Engineer: The target is a DUF6922 domain-containing protein from Candidatus Woesebacteria.

Target sequence: MSKIPKNLQGILWSRNINSLDLQKDKNYIVHQILAYGGWDHLTWLLDNYKLDKIKDVFTQHPAKDYDERSFNFIQKILLKIPNADIDKRYYVKTYPRIIK

Starting minibinder sequence: SRLQREIEKAFETAAREARTDDEEEKARIRKEVEERLEEVREAREEEKRRVGAKEARRIFMRIFRAFYEKFEERMDNEAMADLMGDLFDIALN

Co-folded model of the target and the binder:
Amino acid sequence: MSKIPKNLQGILWSRNINSLDLQKDKNYIVHQILAYGGWDHLTWLLDNYKLDKIKDVFTQHPAKDYDERSFNFIQKILLKIPNADIDKRYYVKTYPRIIK
Amino acid sequence: SRLQREIEKAFETAAREARTDDEEEKARIRKEVEERLEEVREAREEEKRRVGAKEARRIFMRIFRAFYEKFEERMDNEAMADLMGDLFDIALN
Repeated sequence: MSKIPKNLQGILWSRNINSLDLQKDKNYIVHQILAYGGWDHLTWLLDNYKLDKIKDVFTQHPAKDYDERSFNFIQKILLKIPNADIDKRYYVKTYPRIIK
Repeated sequence: SRLQREIEKAFETAAREARTDDEEEKARIRKEVEERLEEVREAREEEKRRVGAKEARRIFMRIFRAFYEKFEERMDNEAMADLMGDLFDIALN
């Protein structure tokens, strides 16, 4: 039972968890959990990836999956990235707009 | 639990700094926050001895979550953000 827990399937919705590989799919897994996961999912992530690895994925392979609150937590609390070293426009989703 | 009480004290102390404009008072409160953090570290170590490192981390994370959700609107305040980061580091270790 070294498989990814079934309770993660709801936040890993674009992949079947039985086909996921922790190393090959780490970018997808990390971002999905950081952006959409609850605290139990975050705990699992931290049990399976070193914090330095999570930081590498987050900074080297940005994904536009976050809201302001989740981005702020990841930046300031989890990874402690200075404002000068990151641009939240690459991470925080924008709502569609009809008027500019 | 002792851990929950010490974490609560740390958050309340940091919240006082956020409400204060006097720099001398802020400095005193920051020192008090550091003292609260040392009490949290001691309580964390006691918990690790009592229930083991993995269970102690789960307990800490549950407590941290409750206080983070209560105070997250104050993350734009540097003292509060610093405290939350320091507490999270303690939880991970």

Analyst: Every structure and effect on binding here is a prediction model's estimate, presumably reasonable but not measured.

Engineer: What does F88L do in the binder's helix 4?

Analyst: Predicted binding is unchanged. Phe88 lies against the target's Leu46, Phe73, Ile77 and Leu78, while the smaller leucine reaches only Ile77 and Leu78. That hydrophobic contact appears sufficient. The starting design remains the baseline.

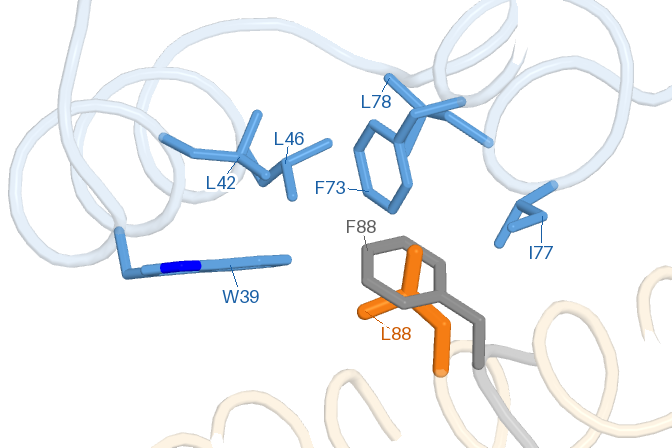
F88L, with the old side chain in gray, the new one in orange, and target Trp39, Leu42, Leu46, Phe73, Ile77 and Leu78 in blue. Throughout, dashed lines are the polar contacts of just the one model drawn; the text follows the consensus of the predictions, so the two can differ.

Engineer: And R65Q, in helix 3?

Analyst: It makes no real difference to predicted binding, so Arg65 stays. Both side chains rest against the target's Trp39, which suggests that this contact needs no positive charge. The binder's Phe88 also picks up target Leu42, without evident benefit.

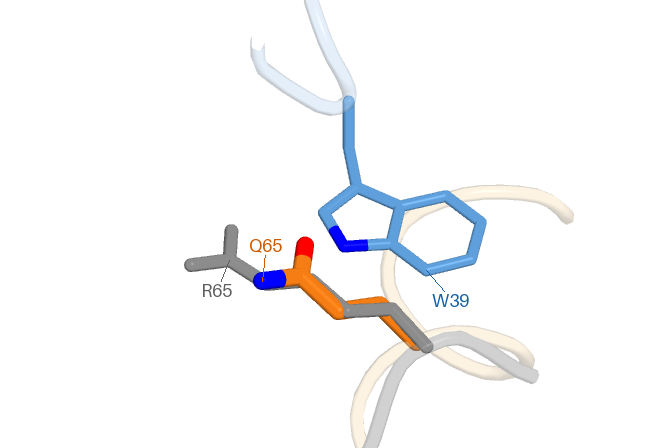
R65Q beside target Trp39.

Engineer: What about L92A, in helix 4?

Analyst: Predicted binding is greatly improved, and this mutant becomes the baseline. Leu92 touches the target's Leu46, whereas alanine meets Leu51. In helix 3, the binder's Lys54 gains contact with target Asp47, and its Arg57 with target Thr43 and Leu46. The smaller side chain may let the binder settle closer to that target helix. This apparently outweighs losing the packing of binder Glu72 against target Arg69 and the backbone hydrogen bond from binder Gly85 to target Lys80.

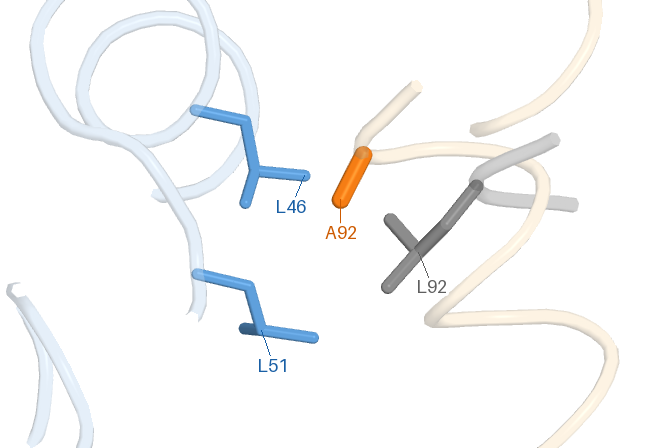
L92A with target Leu46 and Leu51.

Engineer: How does A92E compare?

Analyst: It sharply reduces predicted binding, so Ala92 stays. Glutamate gives up the target's Leu51 and only grazes Leu46. The binder's Lys54 no longer lies against target Asp47, and its Arg57 loses packing against target Thr43 and Asp47. A longer, charged side chain probably fits poorly among these leucines and disturbs the neighboring contacts.

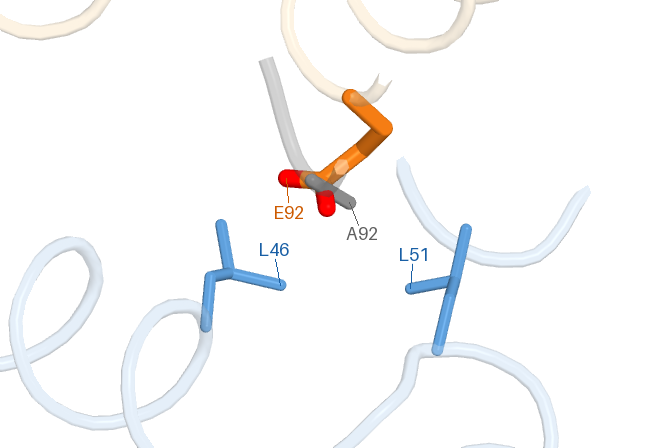
A92E with target Leu46 and Leu51.

Engineer: What does F88L do with Ala92 in place?

Analyst: Here predicted binding is improved, and Leu88 joins the baseline. In the Ala92 design, Phe88 contacts the target's Leu42, Leu46, Leu51 and Leu78, while leucine sits against Phe73, Ile77 and Leu78. The same change was neutral alongside Leu92, so the best fit at 88 seems to depend on its neighbor one helical turn away.

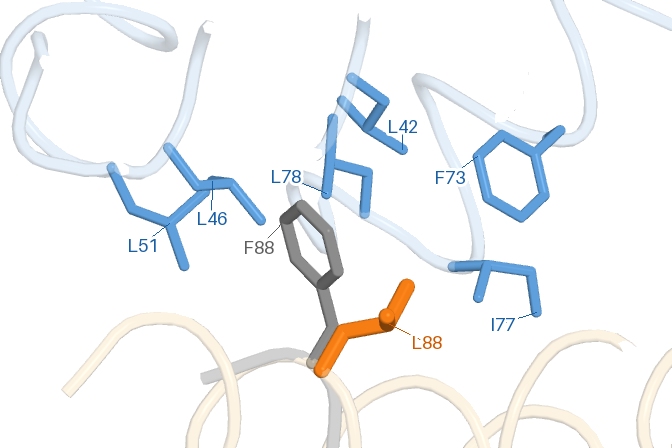
F88L with target Leu42, Leu46, Leu51, Phe73, Ile77 and Leu78.

Engineer: What happens with F64I, in helix 3?

Analyst: Predicted binding is about the same, and Phe64 is kept. Isoleucine still meets the target's Trp39, so an aromatic ring seems optional here. Elsewhere, binder Asp82 gains a backbone hydrogen bond to target Lys80, and binder Leu88 loses touch with target Phe73.

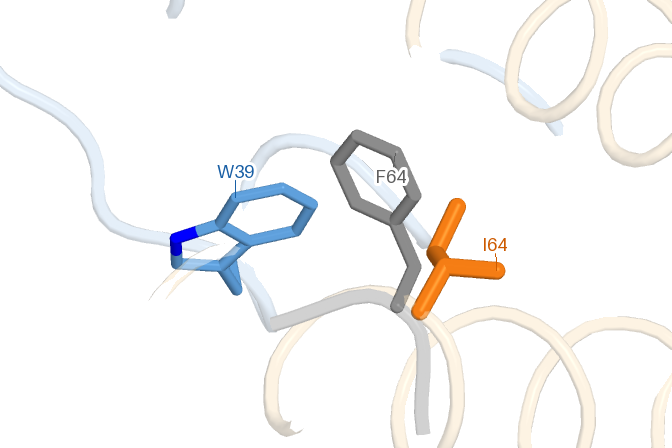
F64I beside target Trp39.

Engineer: And Y68L, a turn further along?

Analyst: That change reduces predicted binding, so Tyr68 stays. Tyrosine spans the target's Trp39 and Phe73, but leucine retains only Trp39. The binder's Met75 also loses contact with target Ile77. Leucine likely lacks the reach and flat surface needed to engage both target rings.

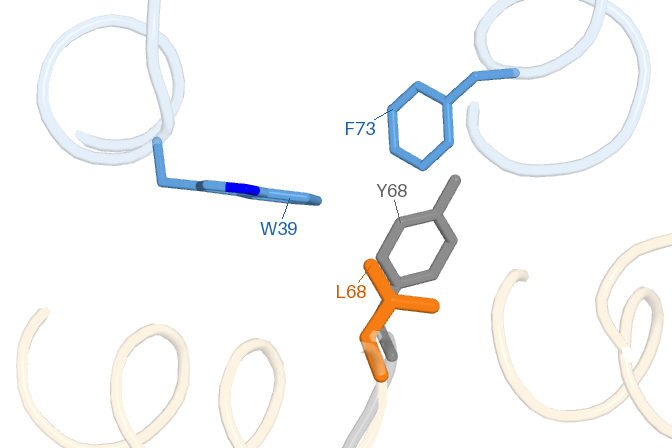
Y68L with target Trp39 and Phe73.

Engineer: How does D89E fare, in helix 4?

Analyst: Predicted binding holds level, and the baseline keeps Asp89. Aspartate forms a salt bridge with Lys80 in a target loop, while the longer glutamate leans against target Leu51 instead. Either the new contact compensates, or the bridge contributes little.

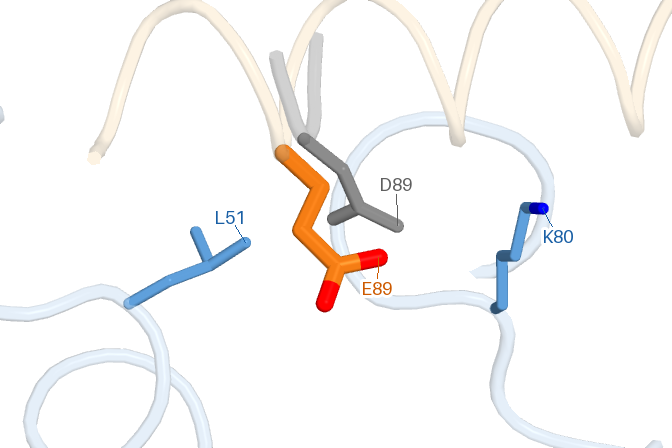
D89E with target Leu51 and Lys80.

Engineer: What about A92R?

Analyst: Predicted binding is greatly reduced, and the change is dropped. Like alanine, arginine touches the target's Leu51, but binder Arg57 loses target Leu46, and binder Met61 loses target Leu42 and Leu46. Leucine, glutamate and arginine all do much worse than alanine despite their different charges, which points to bulk as the shared problem.

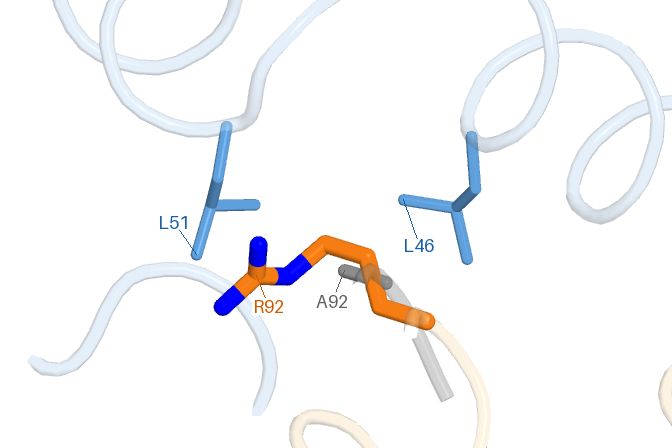
A92R with target Leu46 and Leu51.

Engineer: What does E72S do, in the loop after helix 3?

Analyst: It leaves predicted binding unchanged. The binder's Glu72 makes a salt bridge with the target's Arg69, and serine finds no lasting partner on the target. Such bridges can be worth little when water competes for the charges, which may be the case here. Glu72 remains.

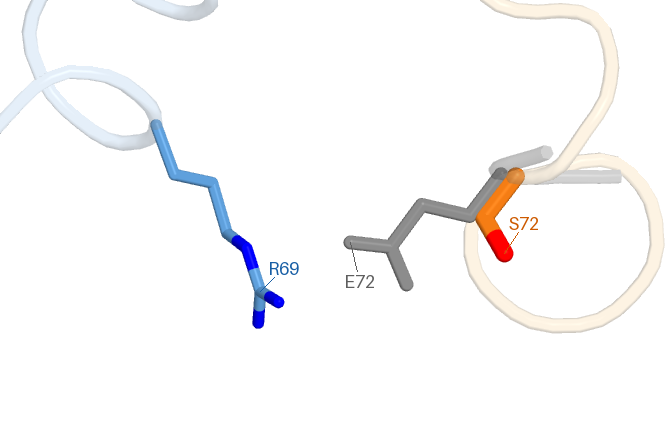
E72S beside target Arg69.

Engineer: And L88I, back in helix 4?

Analyst: There is no clear shift in predicted binding, so Leu88 stays. Isoleucine keeps the target's Leu78 but lets go of Phe73 and Ile77, while binder Met75 gains target Asn72. Hydrophobic character at this size may matter more than the exact partners.

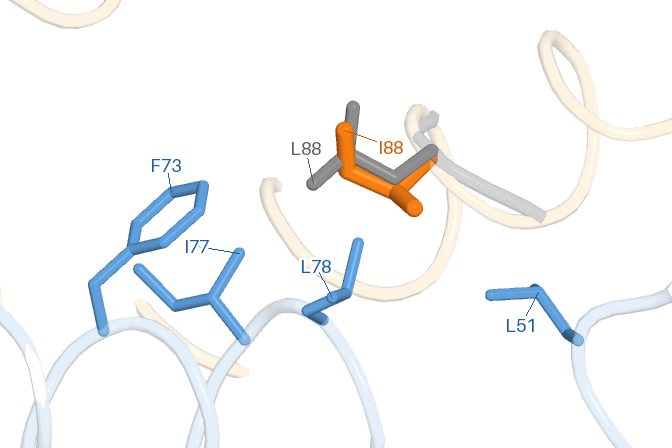
L88I with target Leu51, Phe73, Ile77 and Leu78.

Engineer: How does R65Q behave on the current baseline?

Analyst: Predicted binding is again unchanged, and Arg65 is retained. Glutamine preserves the contact with the target's Trp39, as it does in the starting design.

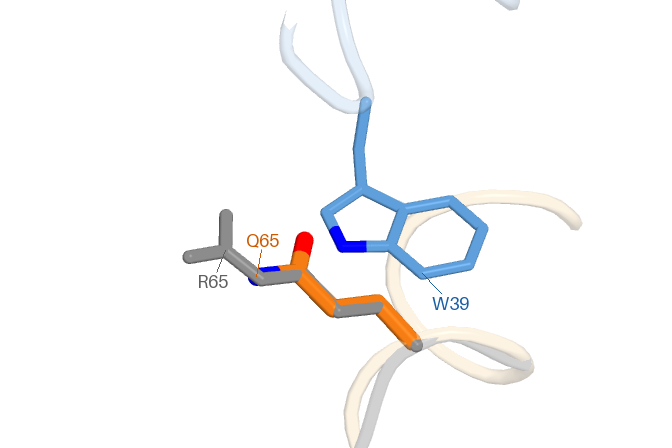
R65Q beside target Trp39.

Engineer: What about E72M, in the loop?

Analyst: This mutant matches the baseline in predicted binding and is not carried forward. Methionine cannot form the salt bridge and only brushes the target's Arg69. Together with the serine mutant, that suggests the charge pair is dispensable.

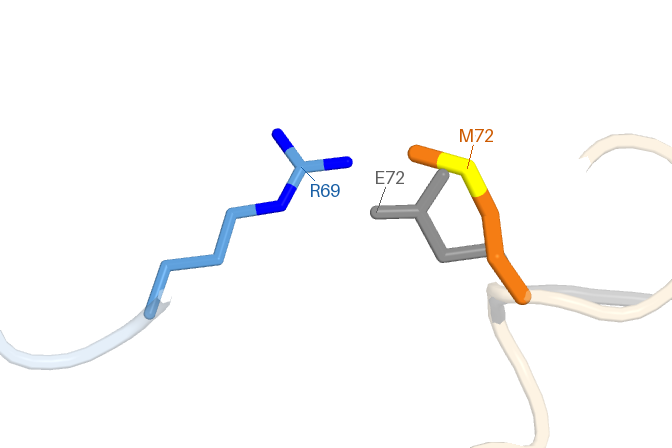
E72M beside target Arg69.

Engineer: And M75Y, in the same loop?

Analyst: Predicted binding is essentially unaffected, so Met75 stays. Methionine and tyrosine both rest on the target's Ile77. There seems to be room for a ring, but it finds no additional partner.

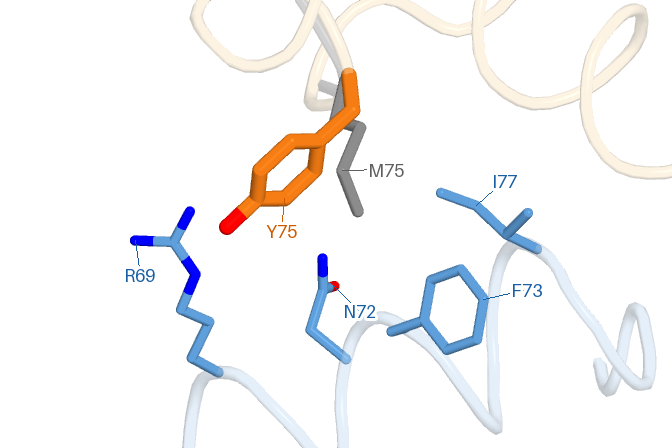
M75Y with target Arg69, Asn72, Phe73 and Ile77.

Engineer: What does L88E do?

Analyst: It strongly reduces predicted binding, and Leu88 is kept. Leucine nestles against the target's Phe73, Ile77 and Leu78. The glutamate mutant cannot be placed reliably on the target, so its contacts are unknown. The likely cause is the cost of burying a charge in a hydrophobic patch.

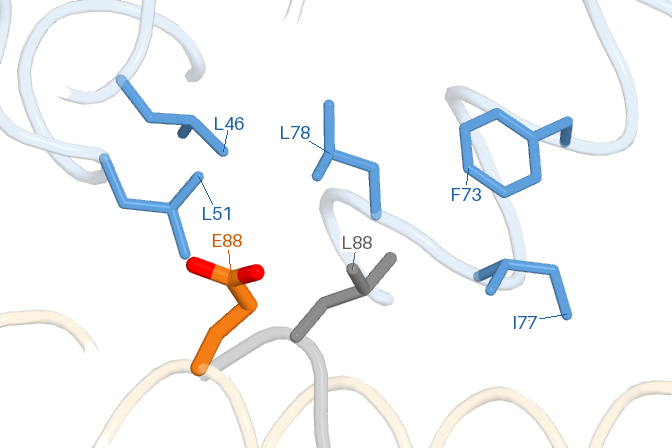
L88E with target Leu46, Leu51, Phe73, Ile77 and Leu78.

Engineer: How about E69D, in helix 3?

Analyst: Predicted binding is unchanged, and so is the baseline. The binder's Glu69 only skims the target's Trp39, and the shorter aspartate makes no consistent contact. There was probably little to lose.

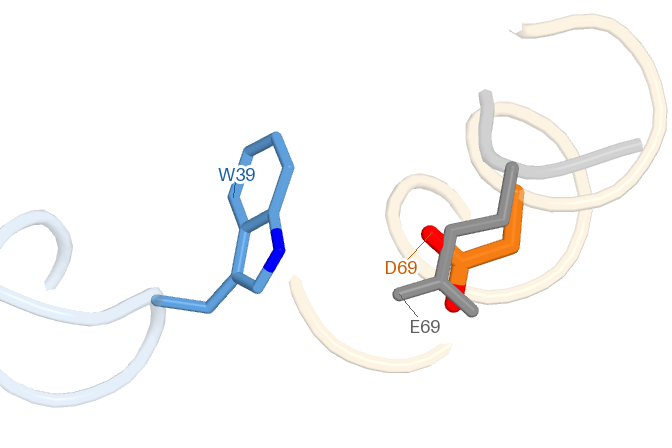
E69D beside target Trp39.

Engineer: Which design comes out best overall?

Analyst: The one carrying L92A and F88L. Its predicted binding is greatly improved over the start, and its interface is modelled with confidence.

Its sequence is: SRLQREIEKAFETAAREARTDDEEEKARIRKEVEERLEEVREAREEEKRRVGAKEARRIFMRIFRAFYEKFEERMDNEAMADLMGDLLDIAAN

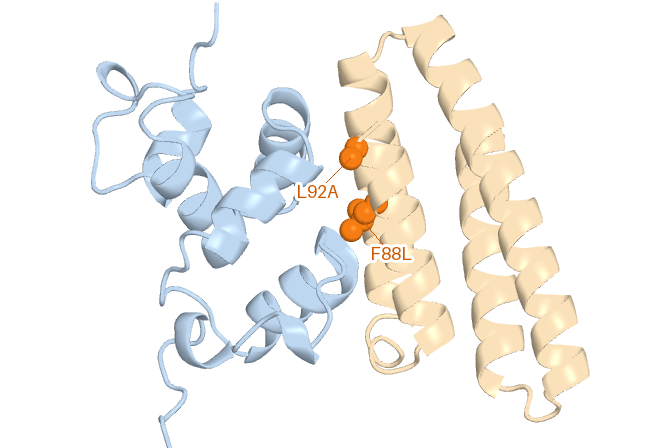
The whole final complex, with the target in pale blue, the binder in pale orange, and the side chains changed by F88L and L92A as orange spheres.

Engineer: So what does this target want from a binder?

Analyst: The predictions favor a closely fitting, largely hydrophobic face built from helices 3 and 4. The binder's Met61, Phe64, Arg65 and Tyr68 gather around target Trp39, with Met61 also reaching target Leu42, Thr43 and Leu46. Its Met75, Met84 and Leu88 cover target Ile77, while its Lys54 and Arg57 meet target Asp47, the arginine through a salt bridge. Positions 54, 57, 61 and 84 are never varied, so their importance is inferred from contacts alone.

The clearest preferences are for a small alanine at 92, facing target Leu51, and with it leucine or isoleucine at 88, near target Leu78. At 68, tyrosine is favored over leucine, probably because it spans target Trp39 and Phe73. Binder positions 64, 65, 69, 72, 75 and 89 tolerate the changes tried, including those that remove a salt bridge to target Arg69 or Lys80. For predicted binding, the things to avoid are bulk at 92, a negative charge at 88 and loss of the aromatic ring at 68.